# Designing a minibinder against a Thalassotalea cell division inhibitor

This site on the Thalassotalea cell division inhibitor poses a mixed chemical problem: a strand offers backbone hydrogen bonds, while hydrophobic side chains lie among lysines and asparagines that are costly to strip of water. Every structure and change in binding described here was computed, not measured.

Target sequence: MNNLTTVSTTAKRPIHWLNVKSIQEVSQASLQYVDICKRHALDKKWVLLVNPEGEAIAALNDLPHLDKSKILKVNTTKTPVSFDNIKSALCKGNCSAVVLCNPCLKQQEIAELQKYARLGKTECVVLTNNKTIH

Starting binder: NKILMFFKFETDNGITFEFYATLKSPASLFPSFLDIFEDFIKDNDDDNEDDKEKIKKLKKKAKEALKDVLEELKKEEKQ

Folding the sequences together gives this model.
Amino acid sequence: MNNLTTVSTTAKRPIHWLNVKSIQEVSQASLQYVDICKRHALDKKWVLLVNPEGEAIAALNDLPHLDKSKILKVNTTKTPVSFDNIKSALCKGNCSAVVLCNPCLKQQEIAELQKYARLGKTECVVLTNNKTIH
Amino acid sequence: NKILMFFKFETDNGITFEFYATLKSPASLFPSFLDIFEDFIKDNDDDNEDDKEKIKKLKKKAKEALKDVLEELKKEEKQ
Repeated sequence: MNNLTTVSTTAKRPIHWLNVKSIQEVSQASLQYVDICKRHALDKKWVLLVNPEGEAIAALNDLPHLDKSKILKVNTTKTPVSFDNIKSALCKGNCSAVVLCNPCLKQQEIAELQKYARLGKTECVVLTNNKTIH
Repeated sequence: NKILMFFKFETDNGITFEFYATLKSPASLFPSFLDIFEDFIKDNDDDNEDDKEKIKKLKKKAKEALKDVLEELKKEEKQ
């Protein structure tokens, strides 16, 4: 395998376009937002937070090193965010990351998120407090 | 030291959008926001209803608000 001197080396690290994380406390969610924003700090794109808890967002205001000017917060009160909206947010190149807080999605829809995240080069993070009681 | 402007847009169906902006905000963020905004507020299967006009009005209001913040930030730089 030869490297091309005029072209950077081929992509060598796998990119995890979909990350599903279980969180139990607001502070854990805030830490995730900070970590995600730092991973994408150099991108000139939105970090979209969908239905984040207000307390977790408020904690970000206390962080003087965090650039909040790339955070876009979307909250819905009457209907959950649809899979079509999430798909569009992931695949159109408007976001570097989309964070879904407790989304109302079917298992099939969750499985498809990685495809759309990869197509748009948009990291998808699902934060759930679901310790499934099944 | 940096000036931070806060924006909040609410729709009749309970969707809210919130973000901050500064003079250092990449200009590309604003058209990207408008694209996200439009995608989230339109209903699936909208045909020829008043909903299309409401979406157009909301998008226009958001565009005007973004224009205003850019003008205010440029004025503060000039003195």

The binder met the target mainly through its second strand and first helix. Each variant was made from the parent sequence, the best design up to that point. Target residues are labelled as such; all others are the binder's.

## Variant 1

Tyrosine went in place of both Phe17 and Phe40, which touched target Val74, and arginine in place of Glu18, the salt-bridge partner of target Lys73. Predicted binding was far weaker, and no reliable pose emerged. Hydroxyls in a hydrophobic patch and a positive charge beside lysine may both have been costly.

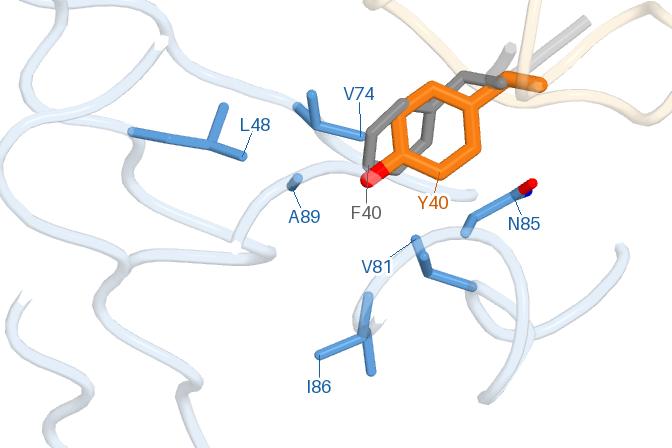
Tyrosine (orange) in place of Phe40 (gray), with target Val74, Val81 and Asn85 (blue). Dashes in these pictures mark polar contacts in a single prediction; the text follows the consensus of the predictions, so the two can differ.

## Variant 2

The edits were isoleucine in place of Thr16, backbone-paired with target Asn75; asparagine in place of the peripheral Tyr20; and methionine in place of Leu29, which lay against target Lys45, Trp46 and Lys70. Predicted binding hardly changed, so the parent sequence stayed. Ile16 kept the backbone pairing and Met29 preserved leucine's contacts, suggesting that both were adequate substitutes.

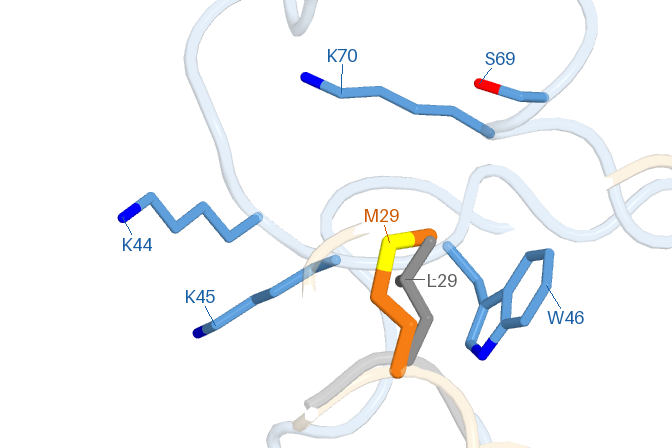
Methionine in place of Leu29, with target Lys45, Trp46 and Lys70.

## Variant 3

This variant put tyrosine in place of Phe19, a strand residue against target Trp46 and Leu72, with glutamine in place of Lys2 and arginine in place of Lys42, loop residues without lasting contacts. The modelled interface improved, and all three edits were carried forward. Tyr19 kept the same partners, Tyr20 gained a hydrogen bond to target Asn61, and Ile36 reached target Leu48, although Asp35 lost its polar contacts. Closer packing may have helped, but no edit could be credited alone.

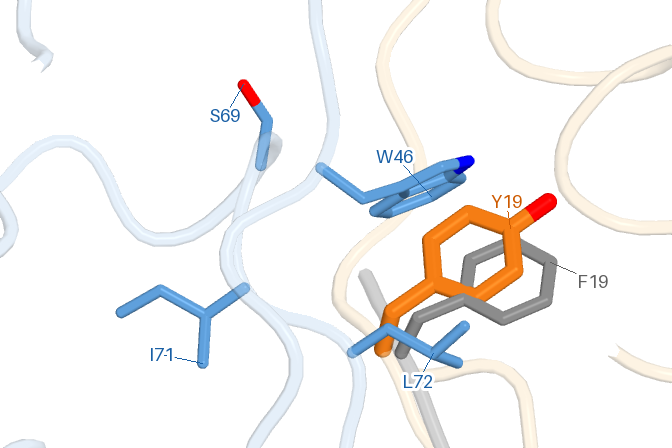
Tyrosine in place of Phe19, with target Trp46 and Leu72.

## Variant 4

The first helix received methionine in place of Leu29, beside target Trp46; asparagine in place of Asp39, salt-bridged to target Lys92; and glutamine in place of Phe40, against target Leu48, Val74 and Asn85. The modelled interface deteriorated sharply. The binder shifted, the salt bridge disappeared, and Gln40 left the hydrophobic residues to hydrogen-bond with the backbone of target Pro80. Since Met29 had been tolerated, a polar residue at position 40 was a plausible cause.

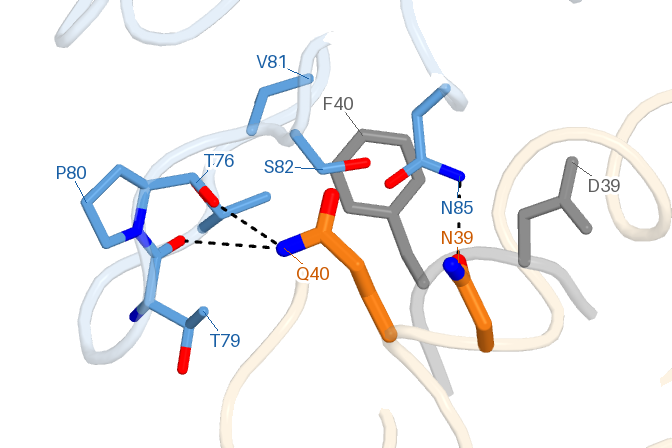
Glutamine in place of Phe40 and asparagine in place of Asp39, with target Pro80 and Asn85 and the old binder overlaid on the new pose.

## Variant 5

Valine went in place of Phe17, which rested on target Val74; glutamine in place of Ser28, which grazed target Lys44; and asparagine in place of Ser32, which hydrogen-bonded to target Trp46. The result was much weaker predicted binding, and the binder could not be placed with confidence. Valine may have been too short, or asparagine too bulky.

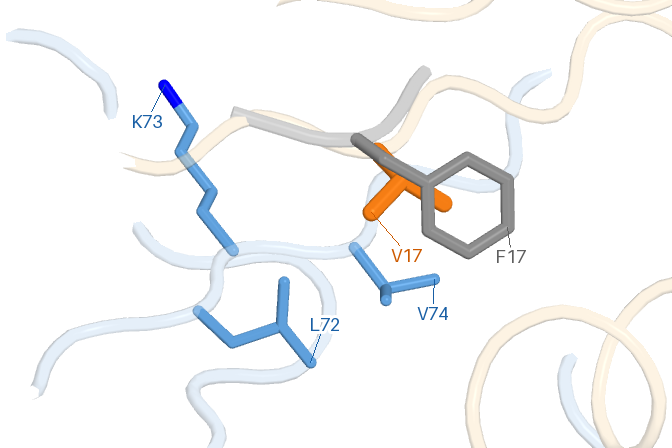
Valine in place of Phe17, with target Leu72, Lys73 and Val74.

## Variant 6

Here leucine stood in place of Ile15, phenylalanine in place of Tyr19 and valine in place of Phe40. The old residues touched target Thr76, Trp46 and Val74, respectively. Predicted binding was weaker. Phe19 retained its packing, but Leu15 and Val40 made only glancing contact, suggesting that the surface around target Val74 was underfilled.

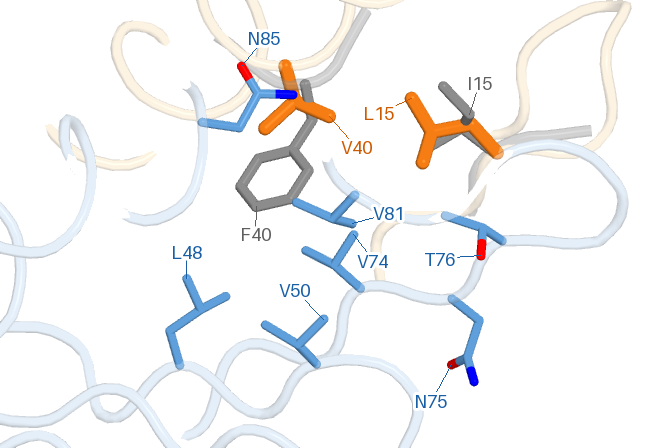
Valine in place of Phe40 and leucine in place of Ile15, with target Val74, Thr76 and Asn85.

## Variant 7

The edits were aspartate in place of Leu4, which brushed target Lys68; leucine in place of Tyr19, against target Trp46 and Leu72; and methionine in place of Ser32, hydrogen-bonded to target Trp46. The modelled interface deteriorated. Leu19 kept both partners, Asp4 had none, and Met32 traded the hydrogen bond for contact with target Lys45. Losing either the aromatic ring or the small hydroxyl side chain could have been responsible.

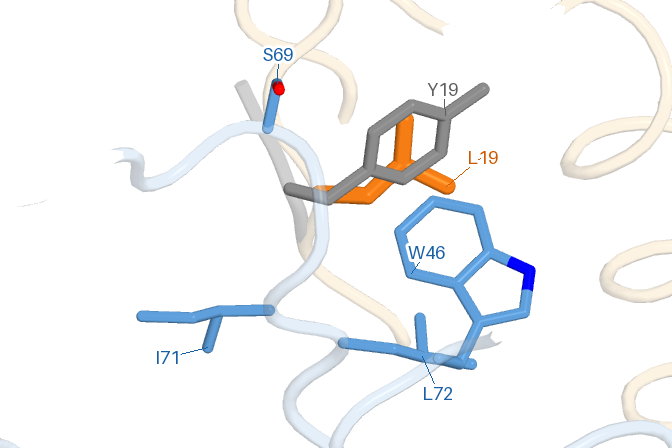
Leucine in place of Tyr19, with target Trp46 and Leu72.

## Variant 8

Aspartate in place of Gln2 and tyrosine in place of Asn13 altered marginal loop contacts, while arginine in place of Glu18 altered the partner of target Lys73. Binding was predicted to be weaker. Arg18 held the backbone pairing and hydrogen-bonded to target Asn75, but the salt bridge was gone. As in variant 1, charge repulsion may have contributed.

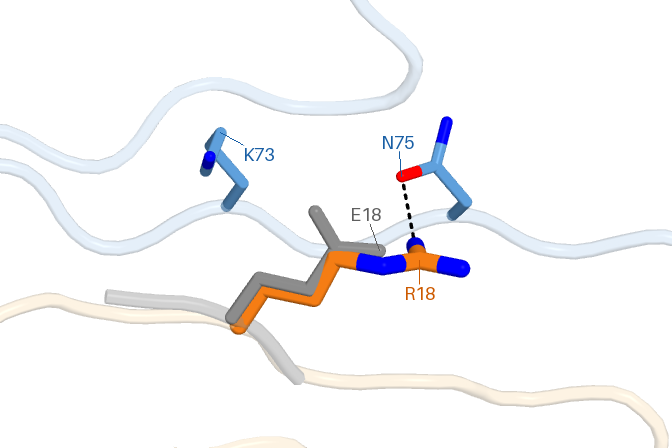
Arginine in place of Glu18, with target Lys73 and Asn75.

## Variant 9

This variant had isoleucine in place of Phe17, on target Val74; leucine in place of Phe33, on target Trp46 and Leu72; and glycine in place of Asp39, paired with target Lys92. The modelled interface deteriorated greatly. Ile17 and Leu33 kept their partners, whereas Gly39 retained only a backbone hydrogen bond to target Asn85. The smaller hydrophobic residues may have filled less space, and glycine may have loosened the helix.

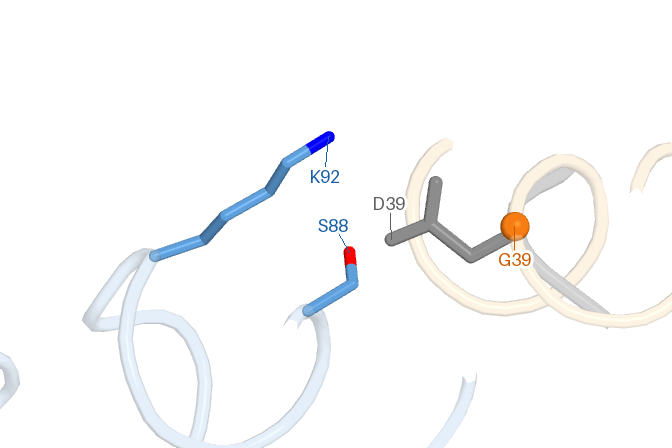
Glycine in place of Asp39, with target Ser88 and Lys92.

## Variant 10

Leucine went in place of both Ile15, on target Thr76, and Phe33, on target Trp46 and Leu72, with histidine in place of Asp39, the partner of target Lys92. Far weaker binding was predicted. His39 touched that lysine without a salt bridge, and Leu15 only skimmed the target. Leu33, shared with variant 9, was a suspect, although its unchanged partners did not explain the loss.

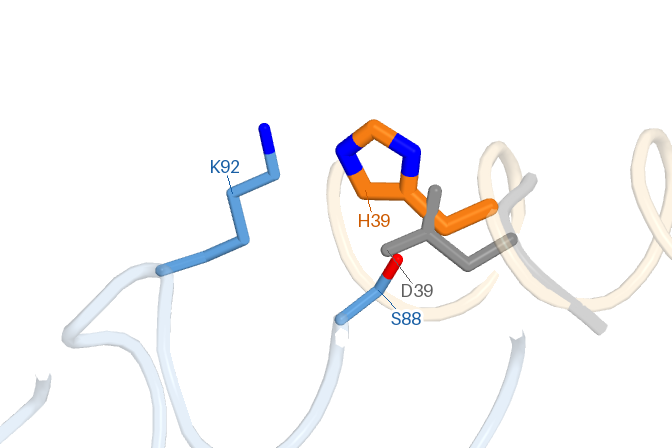
Histidine in place of Asp39, with target Ser88 and Lys92.

## Variant 11

The edits put leucine in place of Ser25, near target Ser69; phenylalanine in place of Leu29, against target Trp46; and glutamine in place of Ile36, nestled among target Trp46, Leu48, Leu72, Asn94 and Cys95. Predicted binding became much weaker, leaving no trustworthy pose. An amide probably suited that largely hydrophobic pocket poorly, and Phe29 may have caused crowding.

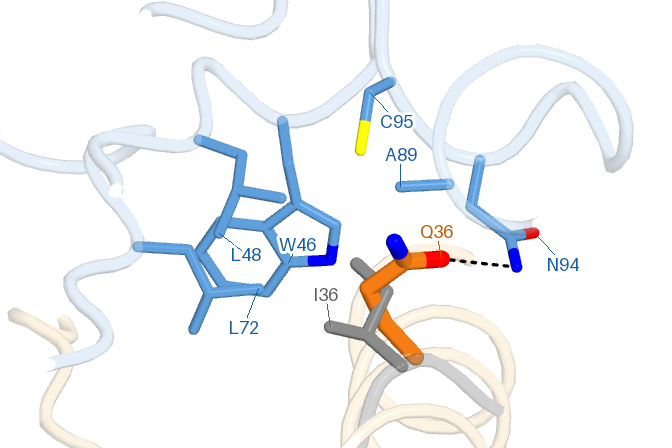
Glutamine in place of Ile36, with target Trp46, Leu48, Leu72 and Cys95.

## Variant 12

Leucine went in place of Phe40, which touched target Leu48, Val74 and Asn85. Methionine in place of Phe37 and histidine in place of Leu66 changed helix positions without stable target contacts. Predicted binding was stronger, and this became the parent sequence. Leu40 sat against target Val74, Val81 and Asn85, while Phe17 reached target Leu72 and Asn13 gained a backbone hydrogen bond to target Thr79. Leucine may have let the binder settle closer, though the other edits could have acted through its fold.

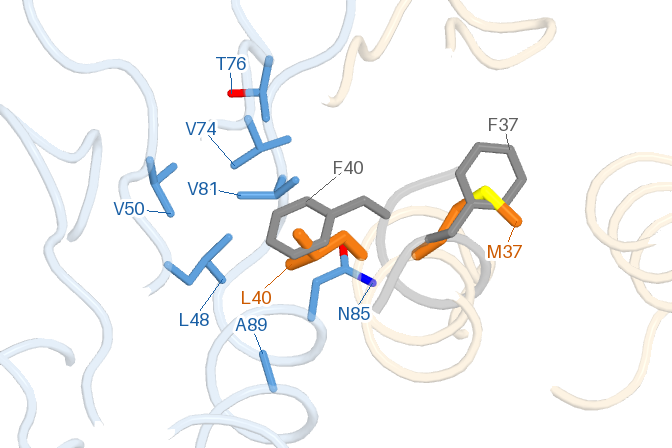
Leucine in place of Phe40 and methionine in place of Phe37, with target Val74, Val81 and Asn85.

## Variant 13

This variant carried asparagine in place of Tyr20, which leaned on target Lys68; alanine in place of Thr22, which grazed target Ser69; and asparagine in place of the non-contacting Lys67. The modelled interface was about as good, and the edits were not kept. Asn20 and Ala22 made only light contact, suggesting that this rim contributed little.

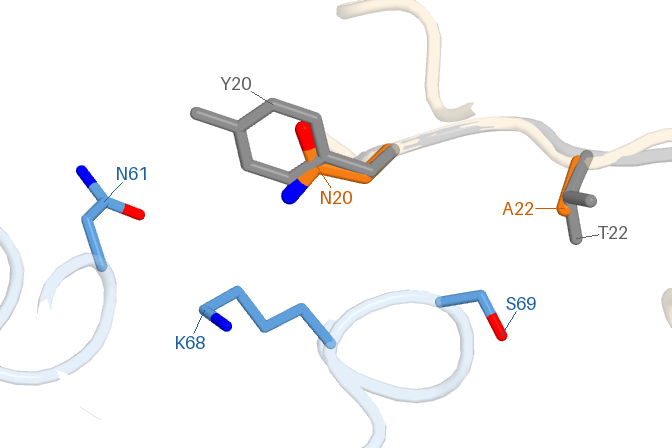
Asparagine in place of Tyr20 and alanine in place of Thr22, with target Lys68 and Ser69.

## Variant 14

Asparagine in place of Tyr20 and methionine in place of Leu29, the neighbours of target Lys68 and Trp46 respectively, joined alanine in place of Asp39, salt-bridged to target Lys92. Predicted binding held level, and the parent sequence remained. Ala39 lost the salt bridge but still touched target Ser88 and Ala89. The charge therefore seemed dispensable here, so its loss alone was unlikely to explain variants 4, 9 and 10.

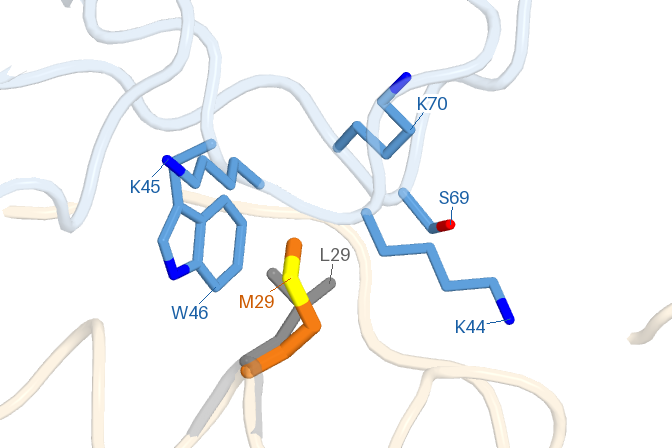
Methionine in place of Leu29, with target Lys45, Trp46 and Lys70.

## Variant 15

The edits were tyrosine in place of Glu18, paired with target Lys73; leucine in place of Tyr20, on target Lys68; and glutamine in place of Asp35, which brushed target Asn94. With predicted binding essentially unchanged, none was adopted. Tyr18 kept the backbone pairing and lay against target Lys73 and Asn75, perhaps offsetting the lost salt bridge without arginine's repulsion.

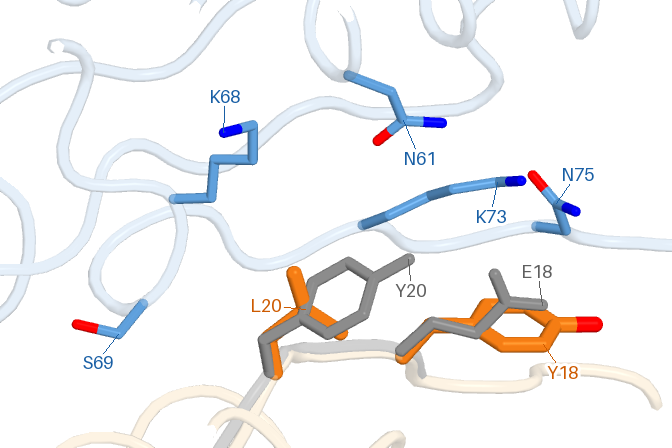
Tyrosine in place of Glu18 and leucine in place of Tyr20, with target Lys68, Lys73 and Asn75.

## Variant 16

Alanine went in place of Leu29, on target Lys45 and Trp46; valine in place of Leu40, on target Val74 and Val81; and tyrosine in place of Arg42, near target Lys92. The modelled interface deteriorated severely. All three new residues held the target only by backbone hydrogen bonds. Packing lost by shortening both leucines probably outweighed any relief of charge repulsion at position 42.

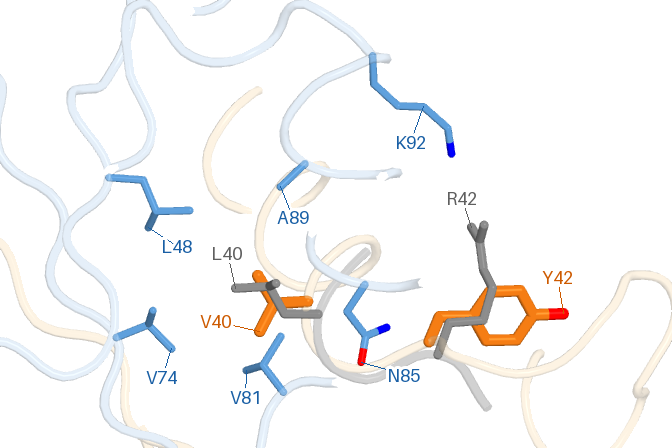
Valine in place of Leu40 and tyrosine in place of Arg42, with target Val74, Val81 and Lys92.

## The resulting design

Variant 12 was the best overall, with far stronger predicted binding than the start. It combined Gln2, Tyr19 and Arg42 from variant 3 with Met37, Leu40 and His66.

Final binder: NQILMFFKFETDNGITFEYYATLKSPASLFPSFLDIMEDLIRDNDDDNEDDKEKIKKLKKKAKEAHKDVLEELKKEEKQ

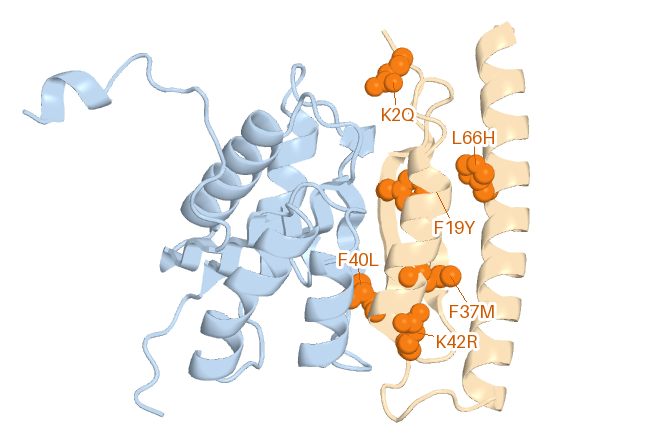
The final complex, with the target pale blue, the binder pale orange and side chains that differ from the start as orange spheres.

## What this target wants

The predictions favored a strand paired through the backbone of positions 16 and 18 with target Asn75 and Lys73, alongside hydrophobic cover for target Trp46, Leu48, Leu72 and Val74. That cover came from aromatic residues at 17, 19 and 33, leucine or methionine at 29, isoleucine at 36 and leucine at 40, with a small serine at 32. Position 20 was permissive, 18 accepted glutamate or tyrosine, and 39 accepted aspartate or alanine.

Because edits came in groups, the cautions are inferences. The predictions disfavored smaller side chains at 17, 29 and 33, valine at 40, polar groups at 36 or 40, larger residues at 32, glycine at 39, and arginine facing target Lys73.